A nanobody on the sheet face of a cold-shock domain

The nanobody in this study covered the exposed β-sheet of a bacterial CSD (cold-shock domain) protein, a face of aromatic side chains bordered by charged and polar residues. Such domains commonly use this face to hold single-stranded nucleic acids.

Target sequence: MAKMTGTVKWFSARRGYGFISDETEKDYFVHFSEIQTEGFRTLKPGQQVTFEAAEDEQGRELAKEVYPEDAVAEEEELGTSEAGL

Starting nanobody: QVQLVESGGGLVQAGGSLRLSCAASRRNYILLEMAWFRQAPGKEREFVAKIDWVDGSTTYGDSVKGRFTISRDKGKNTVYLQMDSLKPEDTAVYYCAAEAIPYGARSPDGTVYWGQGTQVTVSS

The predicted pose of the binder on its target:
């Protein structure tokens, strides 16, 4: 299975799906069930992710095992914010 | 464009059964949902059943709940409608509908495509 990095093109929390683009601008469909987070399974436009490229039964490009790279970025910024008191 | 091809319609006596099929063309899109609607002459199009293509969850219209079953075969890109305990009131043109989203789309709004319809006639 190919491990890849990509950028969230868009994701609809209401519909439960979206698309991730790789560095060549190729699109991969992502269903919310593939999002590997502890809380809400959602993504934001522009968010960096790692994922496994896969195909469905019709040979269409899917993203599986999607890990957001900045899902907990606020914890790193929290220390900086406290310095700003 | 998504093309939908319905089959399985015909004439059946009340209490009988029919199975409708609708195959979606293979293009660069993701099916999101498929559904059956029906329209009798002089009436508005009525929702019959739908199935979420990704998770398989189903919804039925009140007039058919318990008698009709929608199902899918993802490998054949095909939706089915098993119609049991048919009544004369089920006589209509049955339409397959699909919501799909093409690769390259910029918004979550899919496009709805319709088949040409298949006639179901239930005689007394």

Residues are numbered sequentially along each chain, without an antibody numbering scheme. All structures and outcomes were computed predictions, and none was confirmed by experiment. Each round made substitutions in the best design so far and was judged against it.

The first round tried Y103->W in CDR3, and the modelled interaction became much weaker. The tyrosine had lain against the target's F19, D27, R60 and E61 and hydrogen-bonded to the backbone of E61. With tryptophan, no reliable binding arrangement emerged. The larger ring system, which lacks a hydroxyl, probably fitted this site poorly.

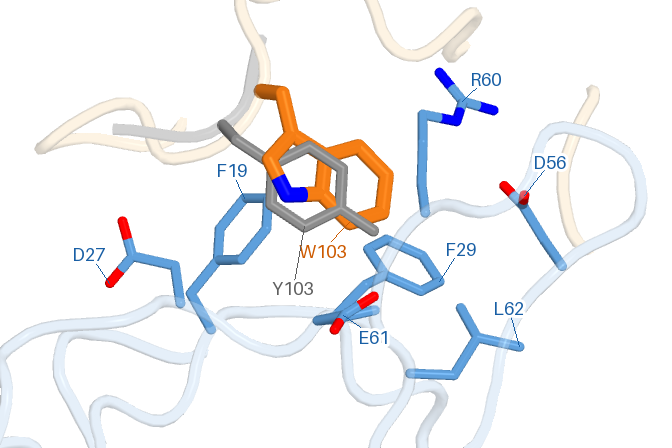
Y103->W near the target's F19, D27, R60 and E61, with the old side chain gray, the new one orange and target residues blue. The close-ups each come from a single predicted structure, whose polar contacts are dashed; a bond that most other predictions lack is treated as absent in the text.

Round two combined Y29->M and I30->M in CDR1 with D52->E and V54->Y in CDR2. The modelled interaction grew stronger, and all four were carried forward. Valine 54 had touched only the target's H31, whereas tyrosine also reached F29 and hydrogen-bonded to E34. The binder's M30 kept the isoleucine's contacts with target F29 and R60 and added L62. Binder position 29 lost its backbone hydrogen bond to target R60, and position 52 still had no lasting contact. The longer reach at 30 and 54 plausibly helped, though neither change was tested alone.

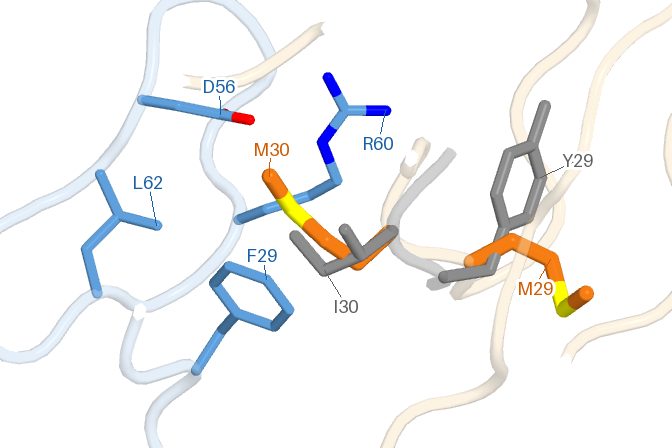
I30->M and Y29->M beside the target's F29, D56, R60 and L62.

Next came E99->P in CDR3, which weakened the modelled interaction. The glutamate had formed a salt bridge with the target's R15, which proline cannot do. The binder's D109 paired with R15 instead, but apparently could not make up for the loss or for proline's constraint on the backbone.

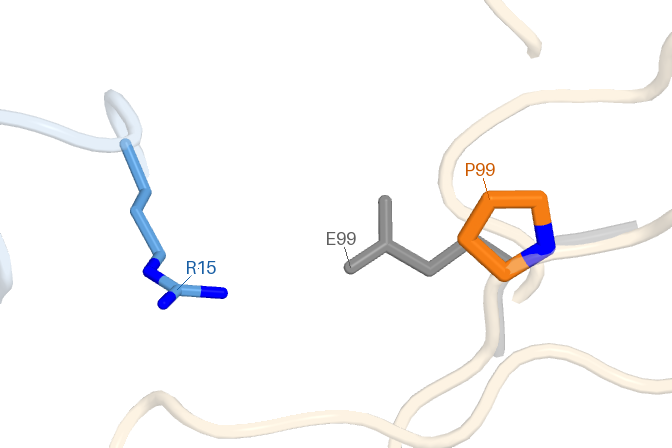
E99->P with the target's R15.

With L32->I in CDR1 and G110->A in CDR3, the modelled interaction strengthened, and this became the best design so far. Isoleucine rested on the target's Y17 and F29 as leucine had, and alanine, like glycine, only grazed R15 and Y17. Elsewhere, the binder's R26 gained a salt bridge to target D56 and its N28 a hydrogen bond to R60, while M30 and Y54 lost some packing. Contacts at the substituted positions did not explain the gain.

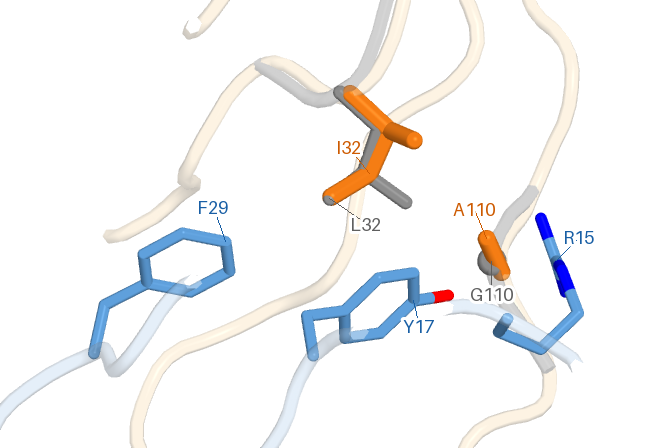
L32->I and G110->A near the target's R15, Y17 and F29.

Round five paired I101->V with G104->R in CDR3 and left the modelled interaction far weaker. Isoleucine had nestled among the target's W10, Y17 and F19, but the shorter valine reached only Y17. The glycine's backbone had hydrogen-bonded to target K9 and D27, which the arginine merely brushed. Either poorer aromatic packing or crowding at the close backbone approach could have been responsible.

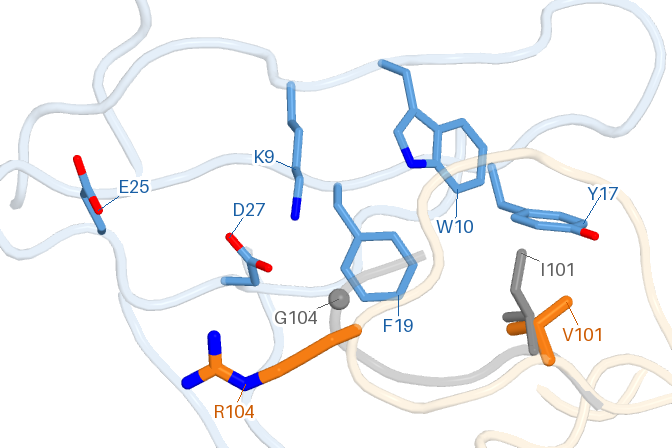
I101->V and G104->R with the target's K9, W10, Y17, F19 and D27.

The CDR3 set E99->D, I101->G, G104->T and S107->N also weakened the modelled interaction greatly. No dependable complex was predicted, so new contacts could not be read. The set shortened the acid that had met target R15, removed the side chain that had lain on W10, Y17 and F19, and put a branched residue next to K9 and D27. Their individual costs could not be separated.

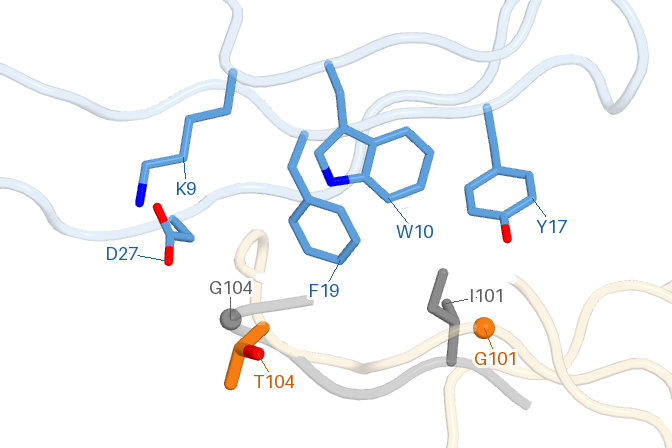
I101->G and G104->T near the target's K9, W10, Y17, F19 and D27.

Y54->H, made alone, gave a weaker modelled interaction. In the best design so far, the tyrosine contacted the target's H31, E34 and L62 and hydrogen-bonded to E34. Histidine touched F29 and H31 but lost E34 and L62, suggesting that its smaller ring could not span the same distance.

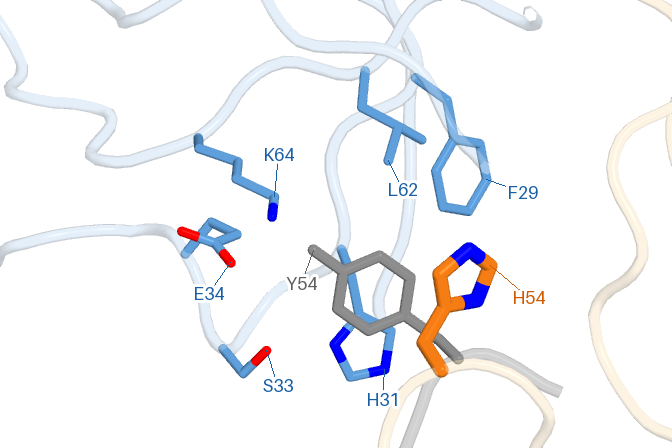
Y54->H among the target's F29, H31, E34 and L62.

Round eight brought together Y54->N, G104->F, R106->L and P108->R. The modelled interaction weakened sharply, and the nanobody found no settled placement. Besides replacing the tyrosine and glycine already described, the set removed a proline that had sat against target W10 and S12, with backbone hydrogen bonds to R15 and Y17. An arginine there might have been repelled by R15, but no single cause could be assigned.

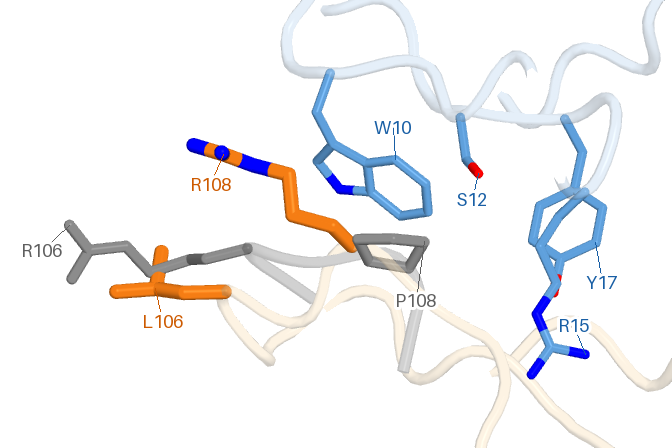
P108->R and R106->L beside the target's W10, S12, R15 and Y17.

After Y103->F, the modelled interaction was weaker. Phenylalanine kept the packing against target F19, D27, R60 and E61, but lost the hydrogen bond to the E61 backbone and a contact with F29. Since the two side chains differ only by a hydroxyl, that group appeared to help hold the ring in place.

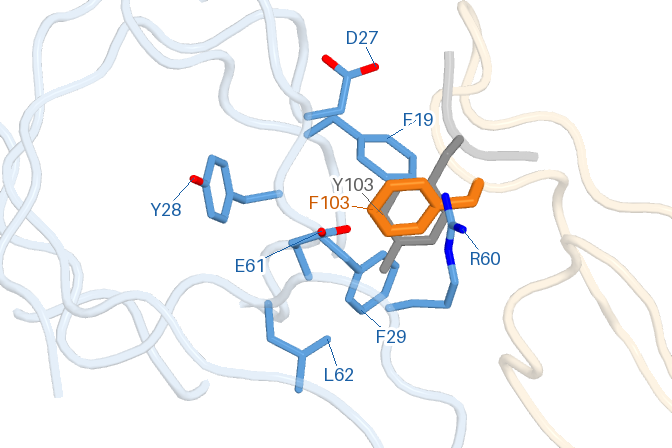
Y103->F with the target's F19, D27, F29, R60 and E61.

Round ten introduced M30->W, Y54->D, I101->L and A105->E, and a much weaker modelled interaction followed. The prediction gave no trustworthy geometry. Aspartate 54 put a negative charge where tyrosine had bonded to the target's acidic E34, and the substitutions at 30 and 101 reshaped side chains that had rested on the target's aromatic rings. Any of these, or the new charge at 105, might have contributed.

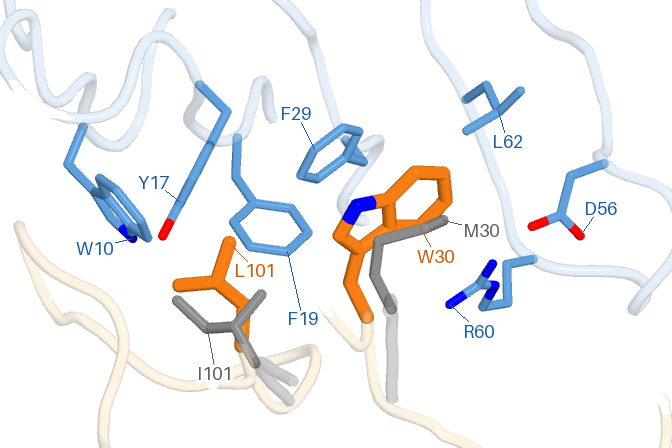
M30->W and I101->L near the target's W10, Y17, F19 and F29.

R106->K with S107->R left the modelled interaction essentially unchanged, and the pair was not kept. Both CDR3 positions only skimmed the target's W10 before and after, and the lysine also came lightly against K9. These side chains seemed to lie at the margin of the interface.

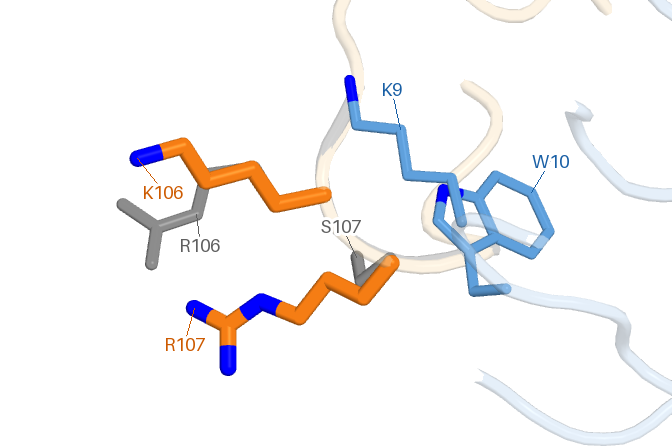
R106->K and S107->R beside the target's K9 and W10.

The modelled interaction became far weaker when I32->Y was combined with G104->E. No convincing complex remained. Tyrosine may have been too bulky for the space against target Y17 and F29, while glutamate added both size and negative charge next to target D27.

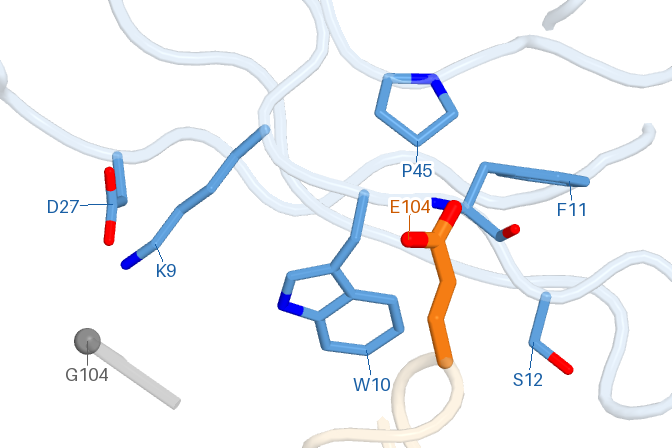
G104->E, laid onto the earlier design's pose, near the target's K9, W10 and D27.

Y103->N made the modelled interaction much weaker. Asparagine gave up the tyrosine's broad packing and its hydrogen bond, retaining only faint contact with target F19 and R60. The binder's I101 also came away from F19. A small polar group apparently could not stand in for the ring, whose removal cost more than that of the hydroxyl alone.

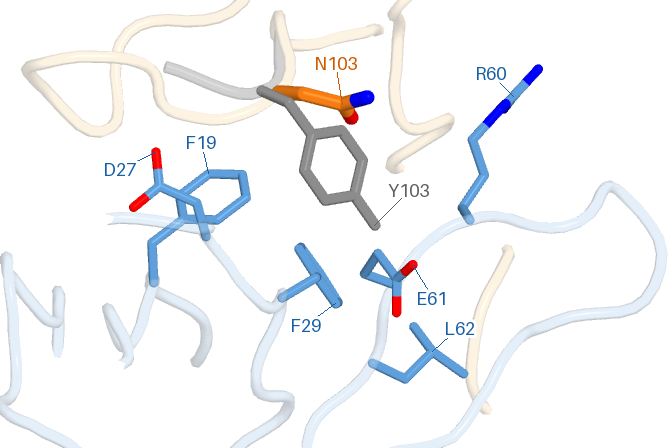
Y103->N among the target's F19, D27, F29, R60 and E61.

Round fourteen tested R26->M in CDR1. The modelled interaction became stronger, and the substitution was retained. Arginine had formed a salt bridge with target D56 and lain against Q58, whereas methionine hardly touched the target, just brushing R60. However, the binder's M30 regained packing on R60 and L62, and a hydrogen bond to R60 now came from framework N77 instead of N28. The gain may have been indirect, with the loop settling better once the arginine was gone.

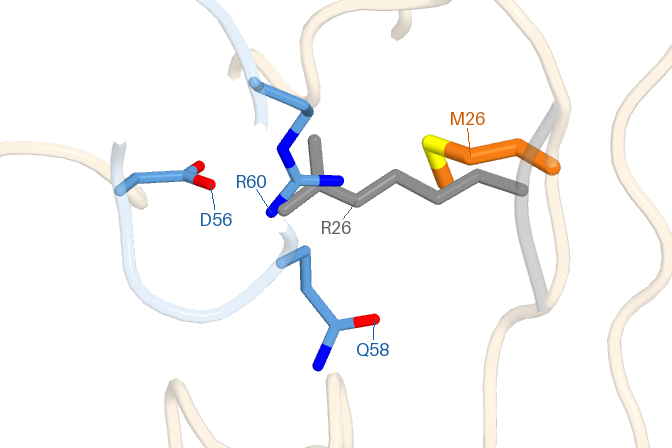
R26->M near the target's D56, Q58 and R60.

Together, M29->Q, M30->Y, W53->Y and Y54->H weakened the modelled interaction substantially. Tyrosine 30 kept target F29 and L62 but lost R60. Histidine 54 hydrogen-bonded to target H31 but again missed E34 and L62, while positions 29 and 53 had little contact before or after. The histidine had been costly alone, and the other substitutions probably added to that cost.

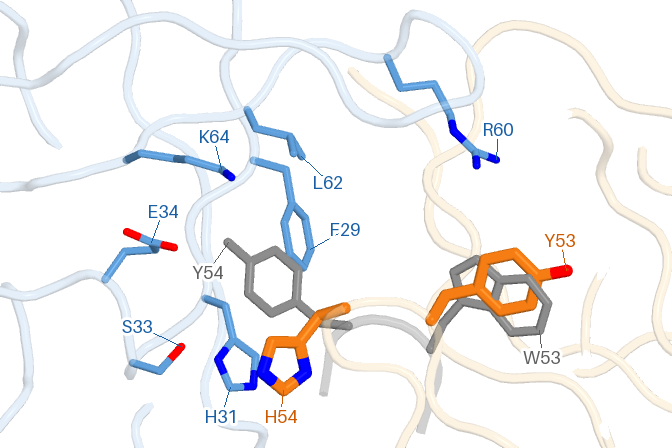
Y54->H and W53->Y with the target's F29, H31, E34, R60 and L62.

A105->W and R106->Y left the modelled interaction about as strong as before and were not adopted. Position 105 kept its backbone hydrogen bond to target W10, though not the one to K9, and position 106 still only grazed W10. Neither new ring found appreciable packing, consistent with this stretch binding mainly through its backbone.

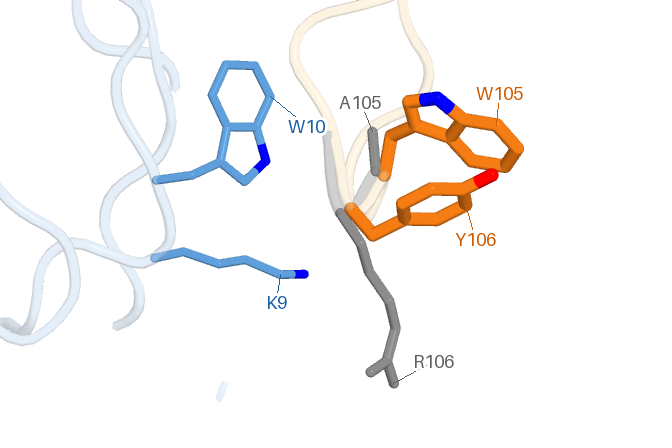
A105->W and R106->Y beside the target's K9 and W10.

With Y54->E, the modelled interaction weakened. Glutamate retained contact with the target's H31 but lost L62 and the hydrogen bond to E34. It offered no ring for packing, and its charge was presumably unwelcome near another glutamate.

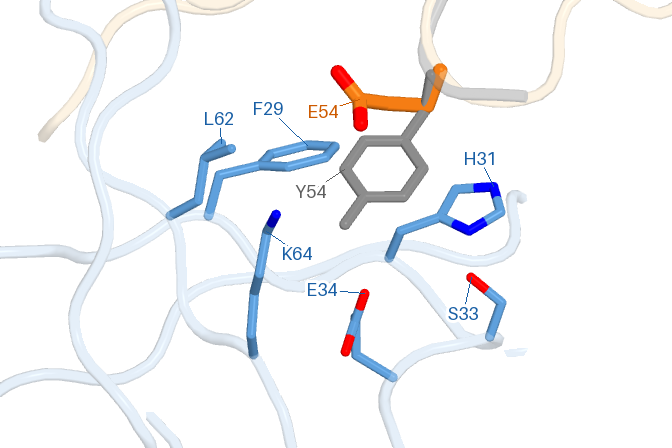
Y54->E near the target's H31, E34 and L62.

Round eighteen combined M30->W, Y103->F, A105->S and P108->L, and the modelled interaction was far weaker. Tryptophan 30 spread onto the target's F19, D56 and E61 as well as F29, R60 and L62, while phenylalanine 103 lost all steady contact. Serine 105 kept the backbone bond to target W10 but not K9, and leucine 108 packed on W10, R15 and Y17 without the proline's backbone bond. The tryptophan seemed to have taken over the site of residue 103, so its extra contacts may have come at the expense of CDR3.

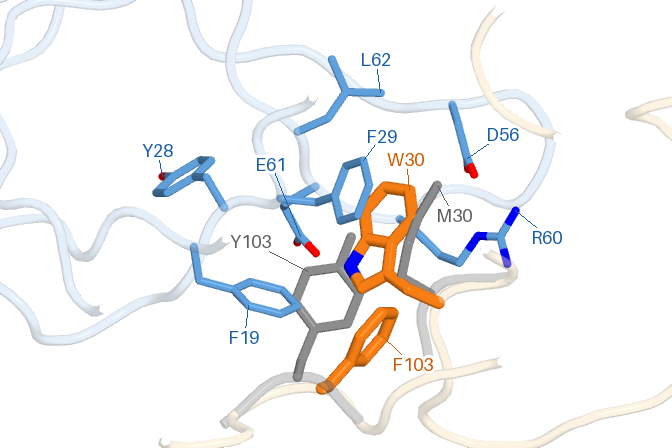
M30->W and Y103->F among the target's F19, F29, D56, R60, E61 and L62.

The best design overall came from round fourteen and carried R26->M, Y29->M, I30->M, L32->I, D52->E, V54->Y and G110->A. Its modelled interaction was far stronger than that of the starting nanobody, and its interface was predicted with confidence.

Final nanobody: QVQLVESGGGLVQAGGSLRLSCAASMRNMMLIEMAWFRQAPGKEREFVAKIEWYDGSTTYGDSVKGRFTISRDKGKNTVYLQMDSLKPEDTAVYYCAAEAIPYGARSPDATVYWGQGTQVTVSS

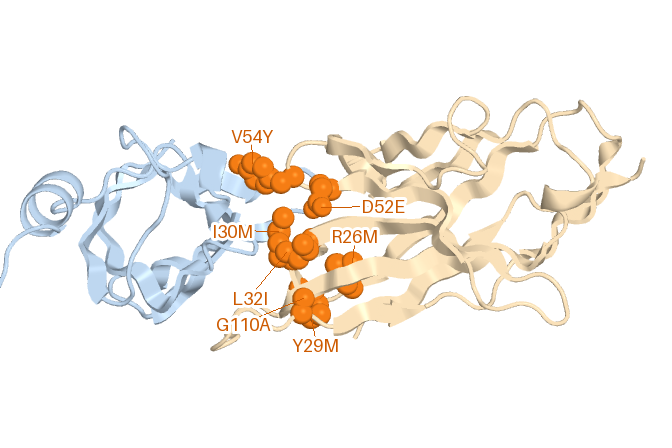
The whole final complex, with the target pale blue, the binder pale orange and side chains that differ from the start as orange spheres.

On this target, the predictions favored moderately sized hydrophobic side chains over the aromatic face: the binder's I101 on W10, Y17 and F19, I32 on Y17 and F29, M30 on F29, R60 and L62, and P108 on W10. The clearest preferences were for tyrosine at binder positions 103 and 54, each combining ring packing with a hydrogen bond, to the target's E61 backbone and to E34 respectively. Glutamate at 99 suited the target's R15, and glycine at 104 allowed a close backbone approach to K9 and D27. Binder positions 105 to 107 tolerated some variety, and methionine was preferred at 26 despite the loss of a salt bridge.

The predictions argued against replacing either tyrosine or putting proline at 99. They also disfavored bulky aromatics at 30 or 32 and replacements of I101, G104 or P108, although those changes were only ever tested in combination with others.